A leucine lies exposed on a strand of bacterial ribosomal protein bL28, a component of the large subunit, offering a greasy patch among polar and charged neighbours. The binder modelled over it is a nanobody of 121 residues. The structures and effects on binding described here all come from computation, with nothing measured at the bench.

The target sequence: MSRKCAVTGKGVQTGNNVSHANNKSRRRWLPNLQETSLLSDTLGRMVRLRLSTNGIRTIEHKGGLDAALLDIPDARLNQDARRVKKQIQKAIEAKKATA

The starting nanobody: QVQLQESGGGLVQAGGSLRLSCAASGRTDSINLMGWFRQAPGKEREFVAAIELRTDRINYADSVKGRFTISRDNAKNTVYLQMNSLKPEDTAVYYCAADVPSYRPGEGIYWGQGTQVTVSS

Structure prediction before any mutation:
């Protein structure tokens, strides 16, 4: 299975409209992923994720890393992004508990 | 590809102020984030402040919020860190960092050589 962008879920598609022309070959096209740094306001630190250009723009349009990860369903996130999302959610819950 | 030069460090009394500068040169049009980190003796390098250059989103570490201000000069690809109400705990080597998204894992972060900030009590 191809590696997928942290936030767009682009990778190996299921279903009939995916490019199954390569099912006779074990080679896969990987998305052009860039390792990039993004700011997490909630965590107060820089987070590095592998993202496509579309993934980077999605985060920008959603108002930053925290907002984007909270808005995107876990099923569309890769493992690294889900881990960061959990950390953000845990930090938010900790702040509520002390209110 | 990107070179960073810090300036503005020095010795200052507690409660004082310093302004750090970081000038970027080289292929600066590909930088997506610039910021400041610091490292005190015997401690790990920690995040201080950063600005996302495409969106102008800014973030600060909790320990410096309200005291430090990051800004930039688009015409010169320079970022600044205005540090007010300095405490002895702010003593560290301050590093400028720039992030350029990279297809090669472990690449794309550039660092300056660091500038010493010492806050005496």
């Amino acid at each position: 299975m191809s590696r997928k962008c942290a936030v767009t879920g682009k990778g190996v598609q299921t279903g009939n409209n995916v490019s199954h022309a390569n099912n006779k070959s074990r080679r896969r096209w990987l998305p052009n992923l860039q390792e990039t740094s993004l700011l997490s306001d909630t965590l107060g630190r820089m987070v590095r994720l592998r993202l496509s250009t579309n993934g980077i723009r999605t985060i920008e349009h959603k108002g930053g890393l925290d907002a984007a990860l909270l808005d995107i369903p876990d099923a569309r996130l890769n493992q690294d992004a889900r881990r960061v999302k959990k950390q953000i959610q845990k930090a938010i819950e900790a702040k509520k508990a002390t209110a | 590809q990107v070179q960073l030069q810090e300036s503005g460090g020095g010795l200052v009394q507690a409660g004082g102020s310093l302004r750090l500068s970081c000038a970027a040169s080289g292929r600066t049009d590909s930088i997506n984030l610039m910021g400041w980190f610091r490292q005190a003796p015997g401690k790990e390098r920690e995040f201080v402040a950063a600005i996302e250059l495409r969106t102008d989103r800014i973030n600060y570490a909790d320990s410096v919020k309200g005291r430090f201000t990051i800004s930039r000069d688009n015409a010169k690809n320079t970022v600044y860190l205005q540090m007010n109400s300095l405490k002895p705990e702010d003593t560290a080597v301050y590093y400028c960092a720039a992030d350029v998204p990279s297809y090669r894992p472990g690449e794309g972060i550039y660092w300056g050589q660091g500038t010493q900030v010492t806050v005496s009590s």

Numbering runs sequentially along each chain and follows no antibody scheme. The leucine is the target's L39, and the binder's L33, F47, A50, E52 and N59 gather around it, while the CDR3 loop lies along the target's Q34 to S37 and reaches its R48. Each round makes substitutions in the binder and compares the result with the reference, the best design so far.

Round 1 combines E52Q and R54V in CDR2 with Y103R in CDR3. E52 hydrogen-bonds to the backbone of the target's L39, R54 forms a salt bridge with its E60, and Y103 rests on its N32, L33 and Q34. Is the variant predicted to be a better binder, a worse one, or equivalent? A worse one. The model cannot place it reliably, and any of the three changes could be responsible.

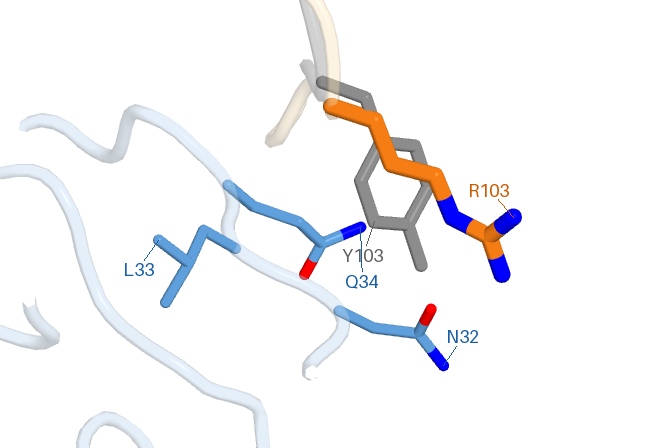
Y103R beside the target's N32, L33 and Q34, with the old side chain gray, the new one orange and target residues blue. Here and below, any dashes link polar atoms that lie close in one sampled model; a bond that most other predictions lack is treated as absent in the text.

Round 2 tries E52V and R54N, at the positions facing the target's L39 and E60, along with P101Y, replacing a CDR3 proline that leans on its Q34 and T36. How does the computed favourability of binding respond? It falls steeply, and no dependable complex emerges. Lost polar contacts or crowding by the tyrosine could each explain this.

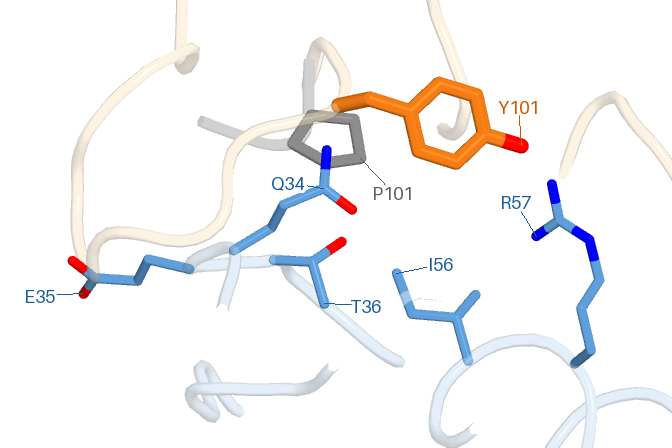
P101Y, overlaid on the earlier pose, near the target's Q34, E35 and T36.

Round 3 makes D56G, at a CDR2 position with no lasting contact with the target. Is this positive, negative or null for predicted affinity? Null, most likely. Glycine makes no lasting contact either, so this side chain appears to matter little. The binder's F47 picks up the target's M46, but the reference stays.

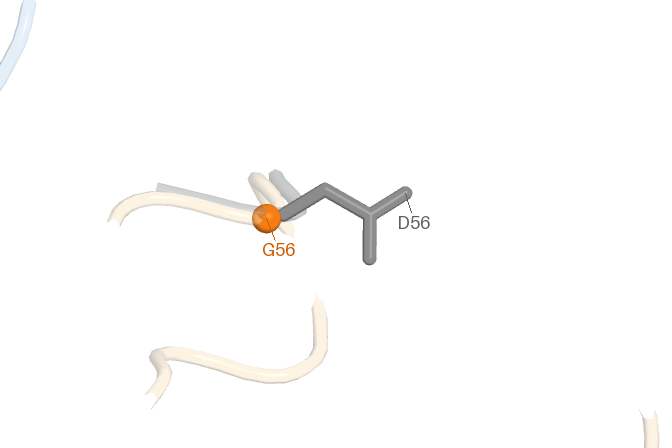
D56G, with no target residue near enough to draw.

Round 4 makes Y103P alone, removing the ring that covers the target's N32, L33 and Q34. Would you expect an improvement on the reference? No, the two are predicted to be roughly equal, and the reference is kept. Proline only grazes the target's L33, Q34 and R50, while the binder's F47 again meets M46. The tyrosine's packing seems dispensable.

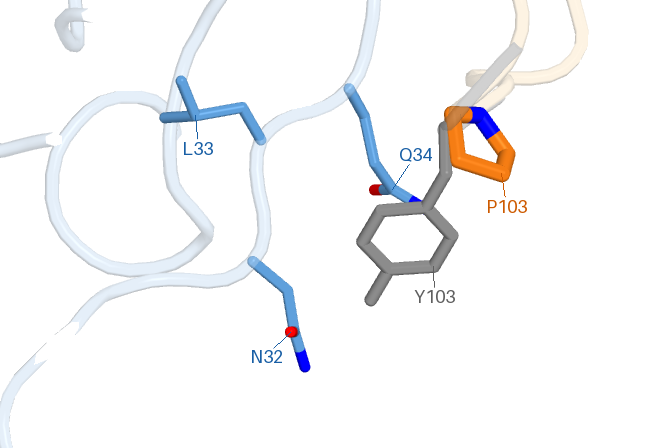
Y103P beside the target's N32, L33 and Q34.

Round 5 brings D99H, P101T and I109L to CDR3. D99 hydrogen-bonds to the side chain and backbone of the target's S37 and pairs with its R48; P101 touches Q34 and T36, and I109 lies against R48. Better, worse or equivalent in the model? Far worse, with no trustworthy placement. Histidine may be too bulky beside S37, though its effect is not isolated.

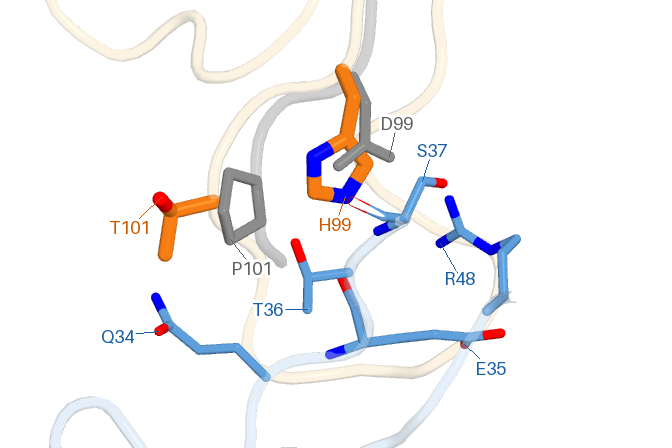
D99H and P101T, overlaid on the earlier pose, near the target's Q34 to S37 and R48.

Round 6 makes only D99E, lengthening the acid that meets the target's S37 and R48. What happens to the predicted favourability of binding? It drops sharply, and the model finds no settled pose. The charge is unchanged, so the likely trouble is an extra methylene where the binder comes close to the strand.

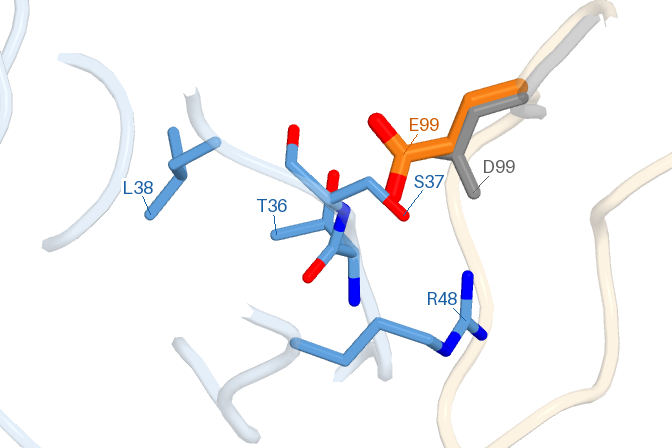
D99E, overlaid on the earlier pose, near the target's T36, S37, L38 and R48.

Round 7 makes S102R in CDR3, where the serine's backbone hydrogen-bonds to that of the target's E35. Positive, negative or null for computed affinity? Negative, most likely, and the pose becomes uncertain. A backbone bond does not require serine, so the contacts give no clear explanation; a long cation may sit poorly near the target's R50.

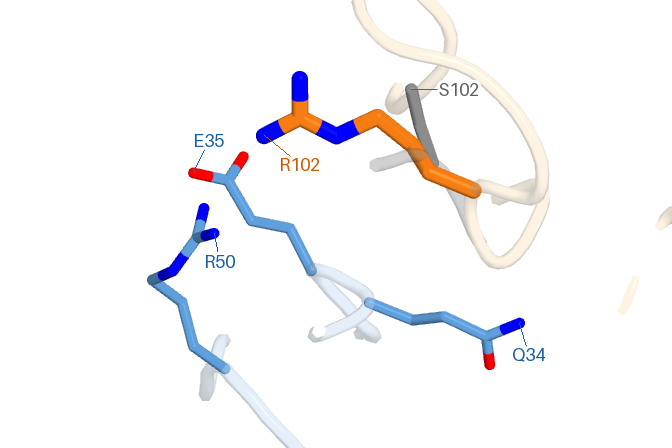
S102R beside the target's Q34, E35 and R50.

Round 8 makes N59S in CDR2. The asparagine presses on the target's L39 and D41 and hydrogen-bonds to D41. Is the variant predicted to improve on the reference? Yes, by a wide margin, and it becomes the new reference. Serine stays against L39 and bonds to the backbone of the target's S40. The binder's L33 gains the target's S37 and its F47 gains M46. The binder's R57 gives up a salt bridge with D41, and its R54 no longer sits close to the target's like-charged R57. The smaller side chain probably lets the strand settle more snugly.

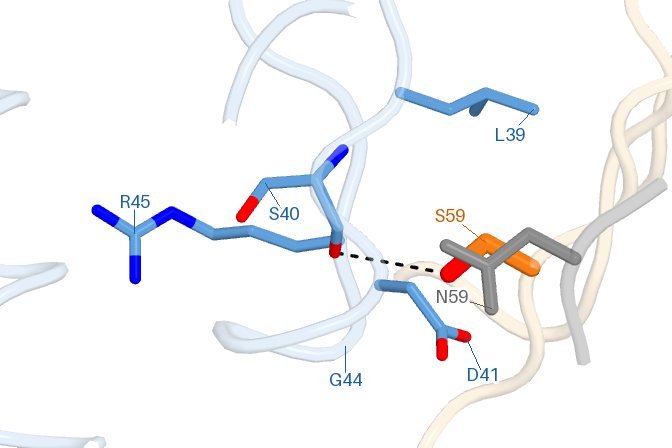
N59S beside the target's L39, S40 and D41.

Round 9 combines L33A, E52Q and T55V. The binder's L33, in CDR1, covers the target's S37, L39 and M46, while E52 holds the L39 backbone and T55 touches E60. Is the predicted binder better, worse or equivalent? Much worse, with no reliable pose. Alanine would plausibly leave a hollow in the hydrophobic contact, but the other changes may contribute.

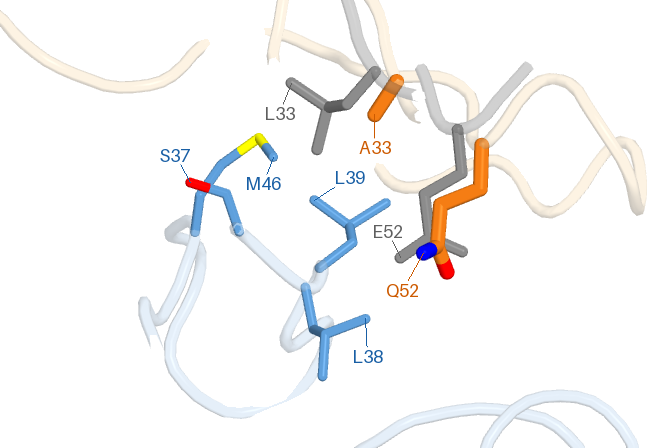
L33A and E52Q beside the target's S37, L38, L39 and M46.

Round 10 makes S59D, replacing the serine that touches the target's L39 and bonds to its S40 backbone. Which way does the modelled favourability of binding move? Far down, and the complex is no longer well defined. Aspartate is about as large as asparagine and puts a negative charge near the target's D41, so both size and repulsion may count against it.

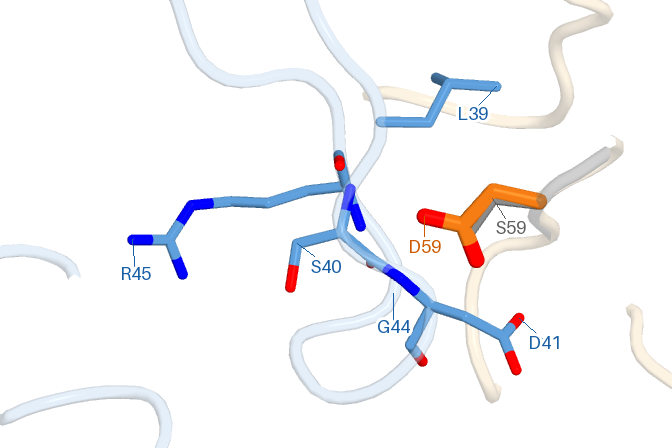
S59D, overlaid on the earlier pose, near the target's L39, S40 and D41.

Round 11 tries I58V, S102K and P105N. I58 brushes the target's L39 and D41, S102 pairs with its E35 backbone, and P105 skims E35 and R50. How would you rate the set for predicted affinity? Negative, most likely. Valine and lysine keep the old contacts, and the binder's K65 gains a salt bridge with D41. However, N105 makes no steady contact, and the binder's G106 and E107 lose their backbone hydrogen bonds to E35 and R48. Removing proline may loosen the loop, though lysine could share the blame.

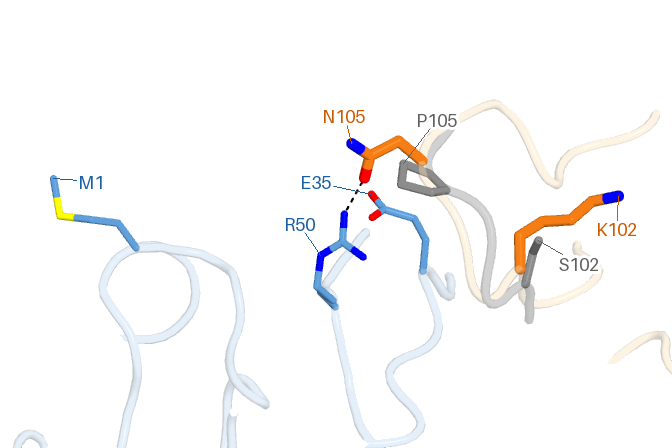
S102K and P105N near the target's M1, E35 and R50.

Round 12 applies D99E to the reference carrying S59, in which the aspartate still engages the target's S37 and R48. Does the model see an improvement? No, a long step backward, without a credible pose. The longer acid appears to fit badly in both backgrounds.

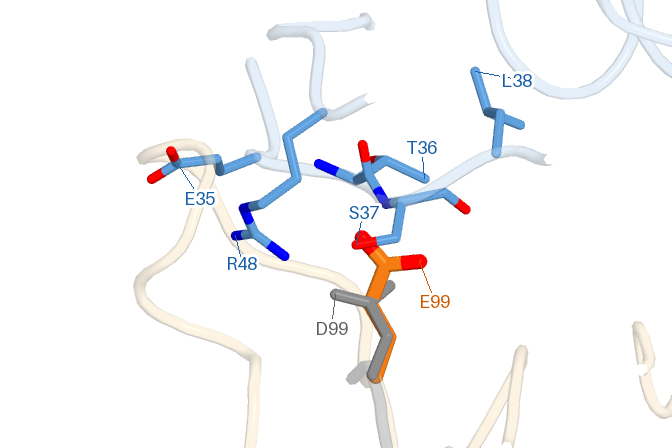
D99E, overlaid on the earlier pose, near the target's S37, L38 and R48.

Round 13 combines D99T, Y103P and I109M. These replace the acid bonded to the target's S37 and R48, the ring over its N32 to Q34, and the isoleucine against R48. Better, worse or equivalent by prediction? Better, and all three are carried into the new reference. T99 rests on S37 without the old hydrogen bonds or salt bridge, P103 makes only light contact, and M109 lies on the target's M46. The binder's S59 now bonds to the D41 backbone, although its R54 is again near the target's R57. Added nonpolar packing may outweigh the lost polar bonds. Y103P was neutral in the starting design, but no single substitution can be credited here.

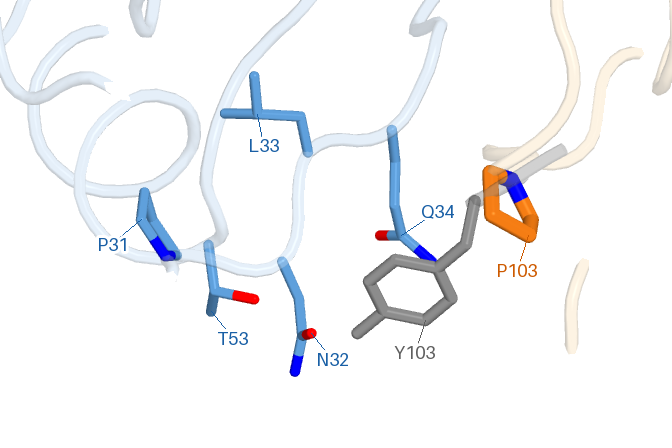
Y103P near the target's N32, L33 and Q34.

Round 14 makes A50E, R54Y and T99S. A50 sits against the target's L39, R54 pairs with its E60, and T99 touches its S37. How is the computed favourability of binding affected? It plunges, and the model cannot settle on a pose. Burying an acid against leucine is a plausible cause, as is losing the salt bridge.

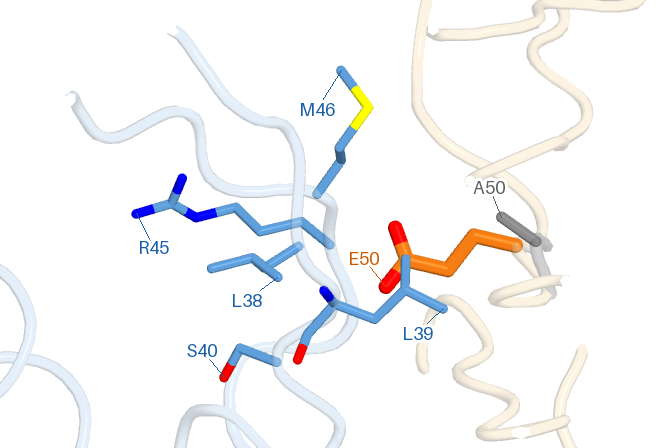
A50E, overlaid on the earlier pose, near the target's L38, L39 and S40.

Round 15 tries E52Q, I58T and T99D. E52 bonds to the target's L39 backbone, I58 lightly touches L39 and D41, and T99 lies on S37. Positive, negative or null for predicted affinity? Strongly negative, most likely. D99 recovers its bonds to S37 and R48, and T58 remains peripheral. But Q52 lacks the backbone bond, the binder's F47 and L33 lose the target's L39 and L38 respectively, and S59 switches from D41 to S40. The restored salt bridge apparently cannot offset a looser hold around L39.

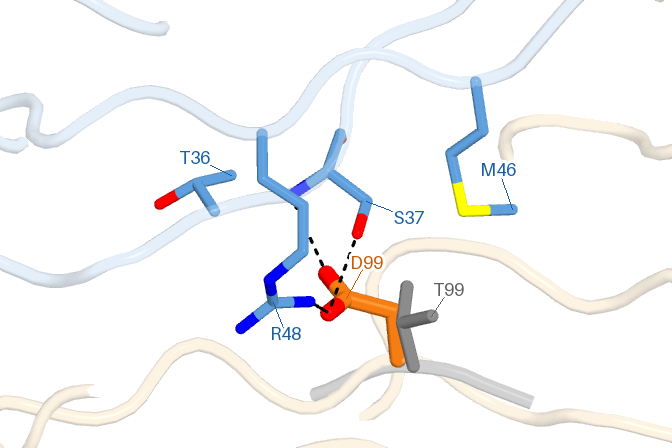
T99D beside the target's S37, M46 and R48.

Round 16 combines S59N, P105I and G106L. S59 touches the target's L39 and bonds to its D41 backbone, P105 grazes E35 and R50, and G106 bonds to E35 through its own backbone. Is an improvement predicted? No, a large step backward. N59 resumes its original contacts and I105 leans on E35, but L106 makes no steady contact and the binder's F47 leaves M46. Either the CDR2 or the CDR3 changes could be at fault.

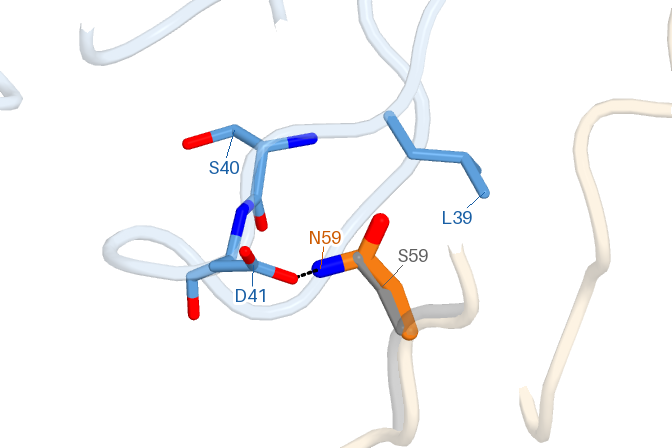
S59N beside the target's L39, S40 and D41.

Round 17 makes S59N by itself, replacing the serine next to the target's L39 and D41. Is the modelled binder better, worse or equivalent? Far worse. Asparagine bonds to D41, yet the binder's L33 loses the target's S37 and L38, and F47 loses M46. This mirrors round 8 and suggests that the larger side chain props the surfaces apart.

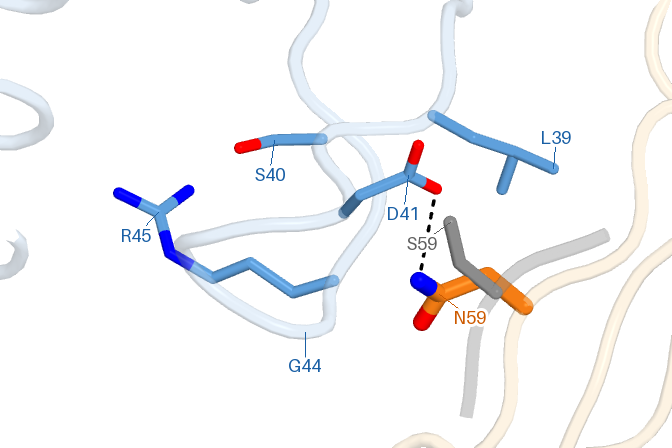
S59N among the target's L39, S40, D41, G44 and R45.

Round 18 makes E52Q alone, swapping the acid on the target's L39 backbone for an amide of similar size. What becomes of the predicted favourability of binding? It falls a long way. Glutamine leaves L39 and merely brushes the target's E60, while the binder's L33 loses L38 and S59 loses its bond to D41. A carboxylate is a strong acceptor for a backbone NH, and this bond probably steadies the surrounding contacts. That could also account for much of the loss in the earlier rounds containing E52Q.

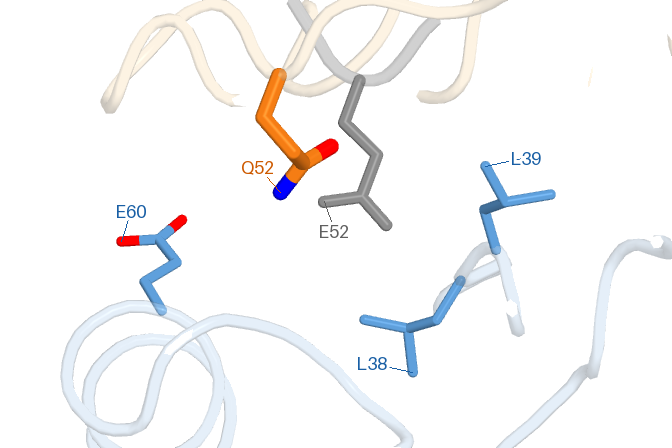
E52Q beside the target's L38, L39 and E60.

Round 19 makes L33F, E52D and T55R. The binder's L33 spans the target's S37, L38, L39 and M46, E52 holds the L39 backbone, and T55 touches E60. How do these rate for computed affinity? Strongly negative, most likely, with no convincing pose. Aspartate may fall short of the backbone, or the larger residues may crowd the interface; the round cannot separate these effects.

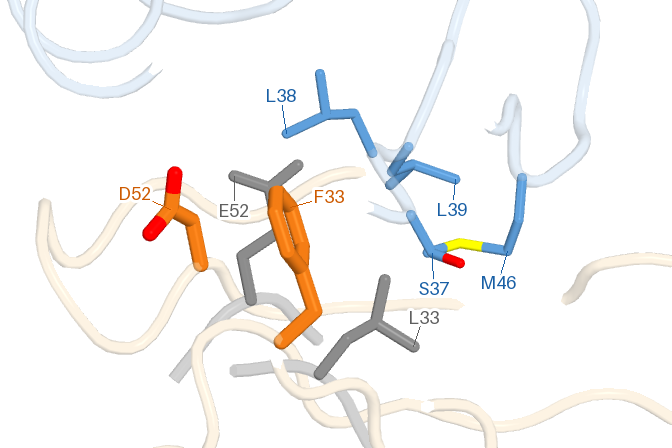
L33F and E52D beside the target's S37, L38, L39 and M46.

The best design overall comes from round 13 and carries N59S, D99T, Y103P and I109M. Its interface is modelled with confidence, and it is predicted to bind far better than the start.

The final sequence: QVQLQESGGGLVQAGGSLRLSCAASGRTDSINLMGWFRQAPGKEREFVAAIELRTDRISYADSVKGRFTISRDNAKNTVYLQMNSLKPEDTAVYYCAATVPSPRPGEGMYWGQGTQVTVSS

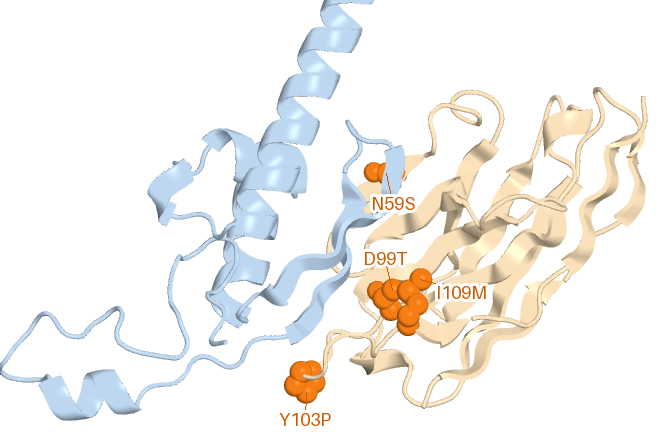
The final complex, with the target pale blue, the binder pale orange and the side chains changed from the start as orange spheres.

For this target, the predictions favor a close fit around L39 and M46, supplied by the binder's L33, F37, F47, A50 and M109. The clearest preferences are for glutamate at binder position 52, bonded to the L39 backbone, and a small, neutral serine at 59, reaching the backbone just beyond it. At 99 they allow a compact residue against the target's S37, and the best design uses threonine with no salt bridge to R48. That design also keeps the binder's R54 paired with the target's E60, and the CDR3 backbone bonded to the target's E35 and R48. Binder positions 56 and 103 appear more forgiving.

The predictions disfavor glutamine at 52, asparagine or aspartate at 59, glutamate at 99 and arginine at 102. Resizing the binder's L33, putting a charge at 50 and replacing R54 are also suspect, though these appear only in combinations. Across the rounds, snug packing and hydrogen bonds to the target's backbone seem to count for more in the predictions than additional salt bridges.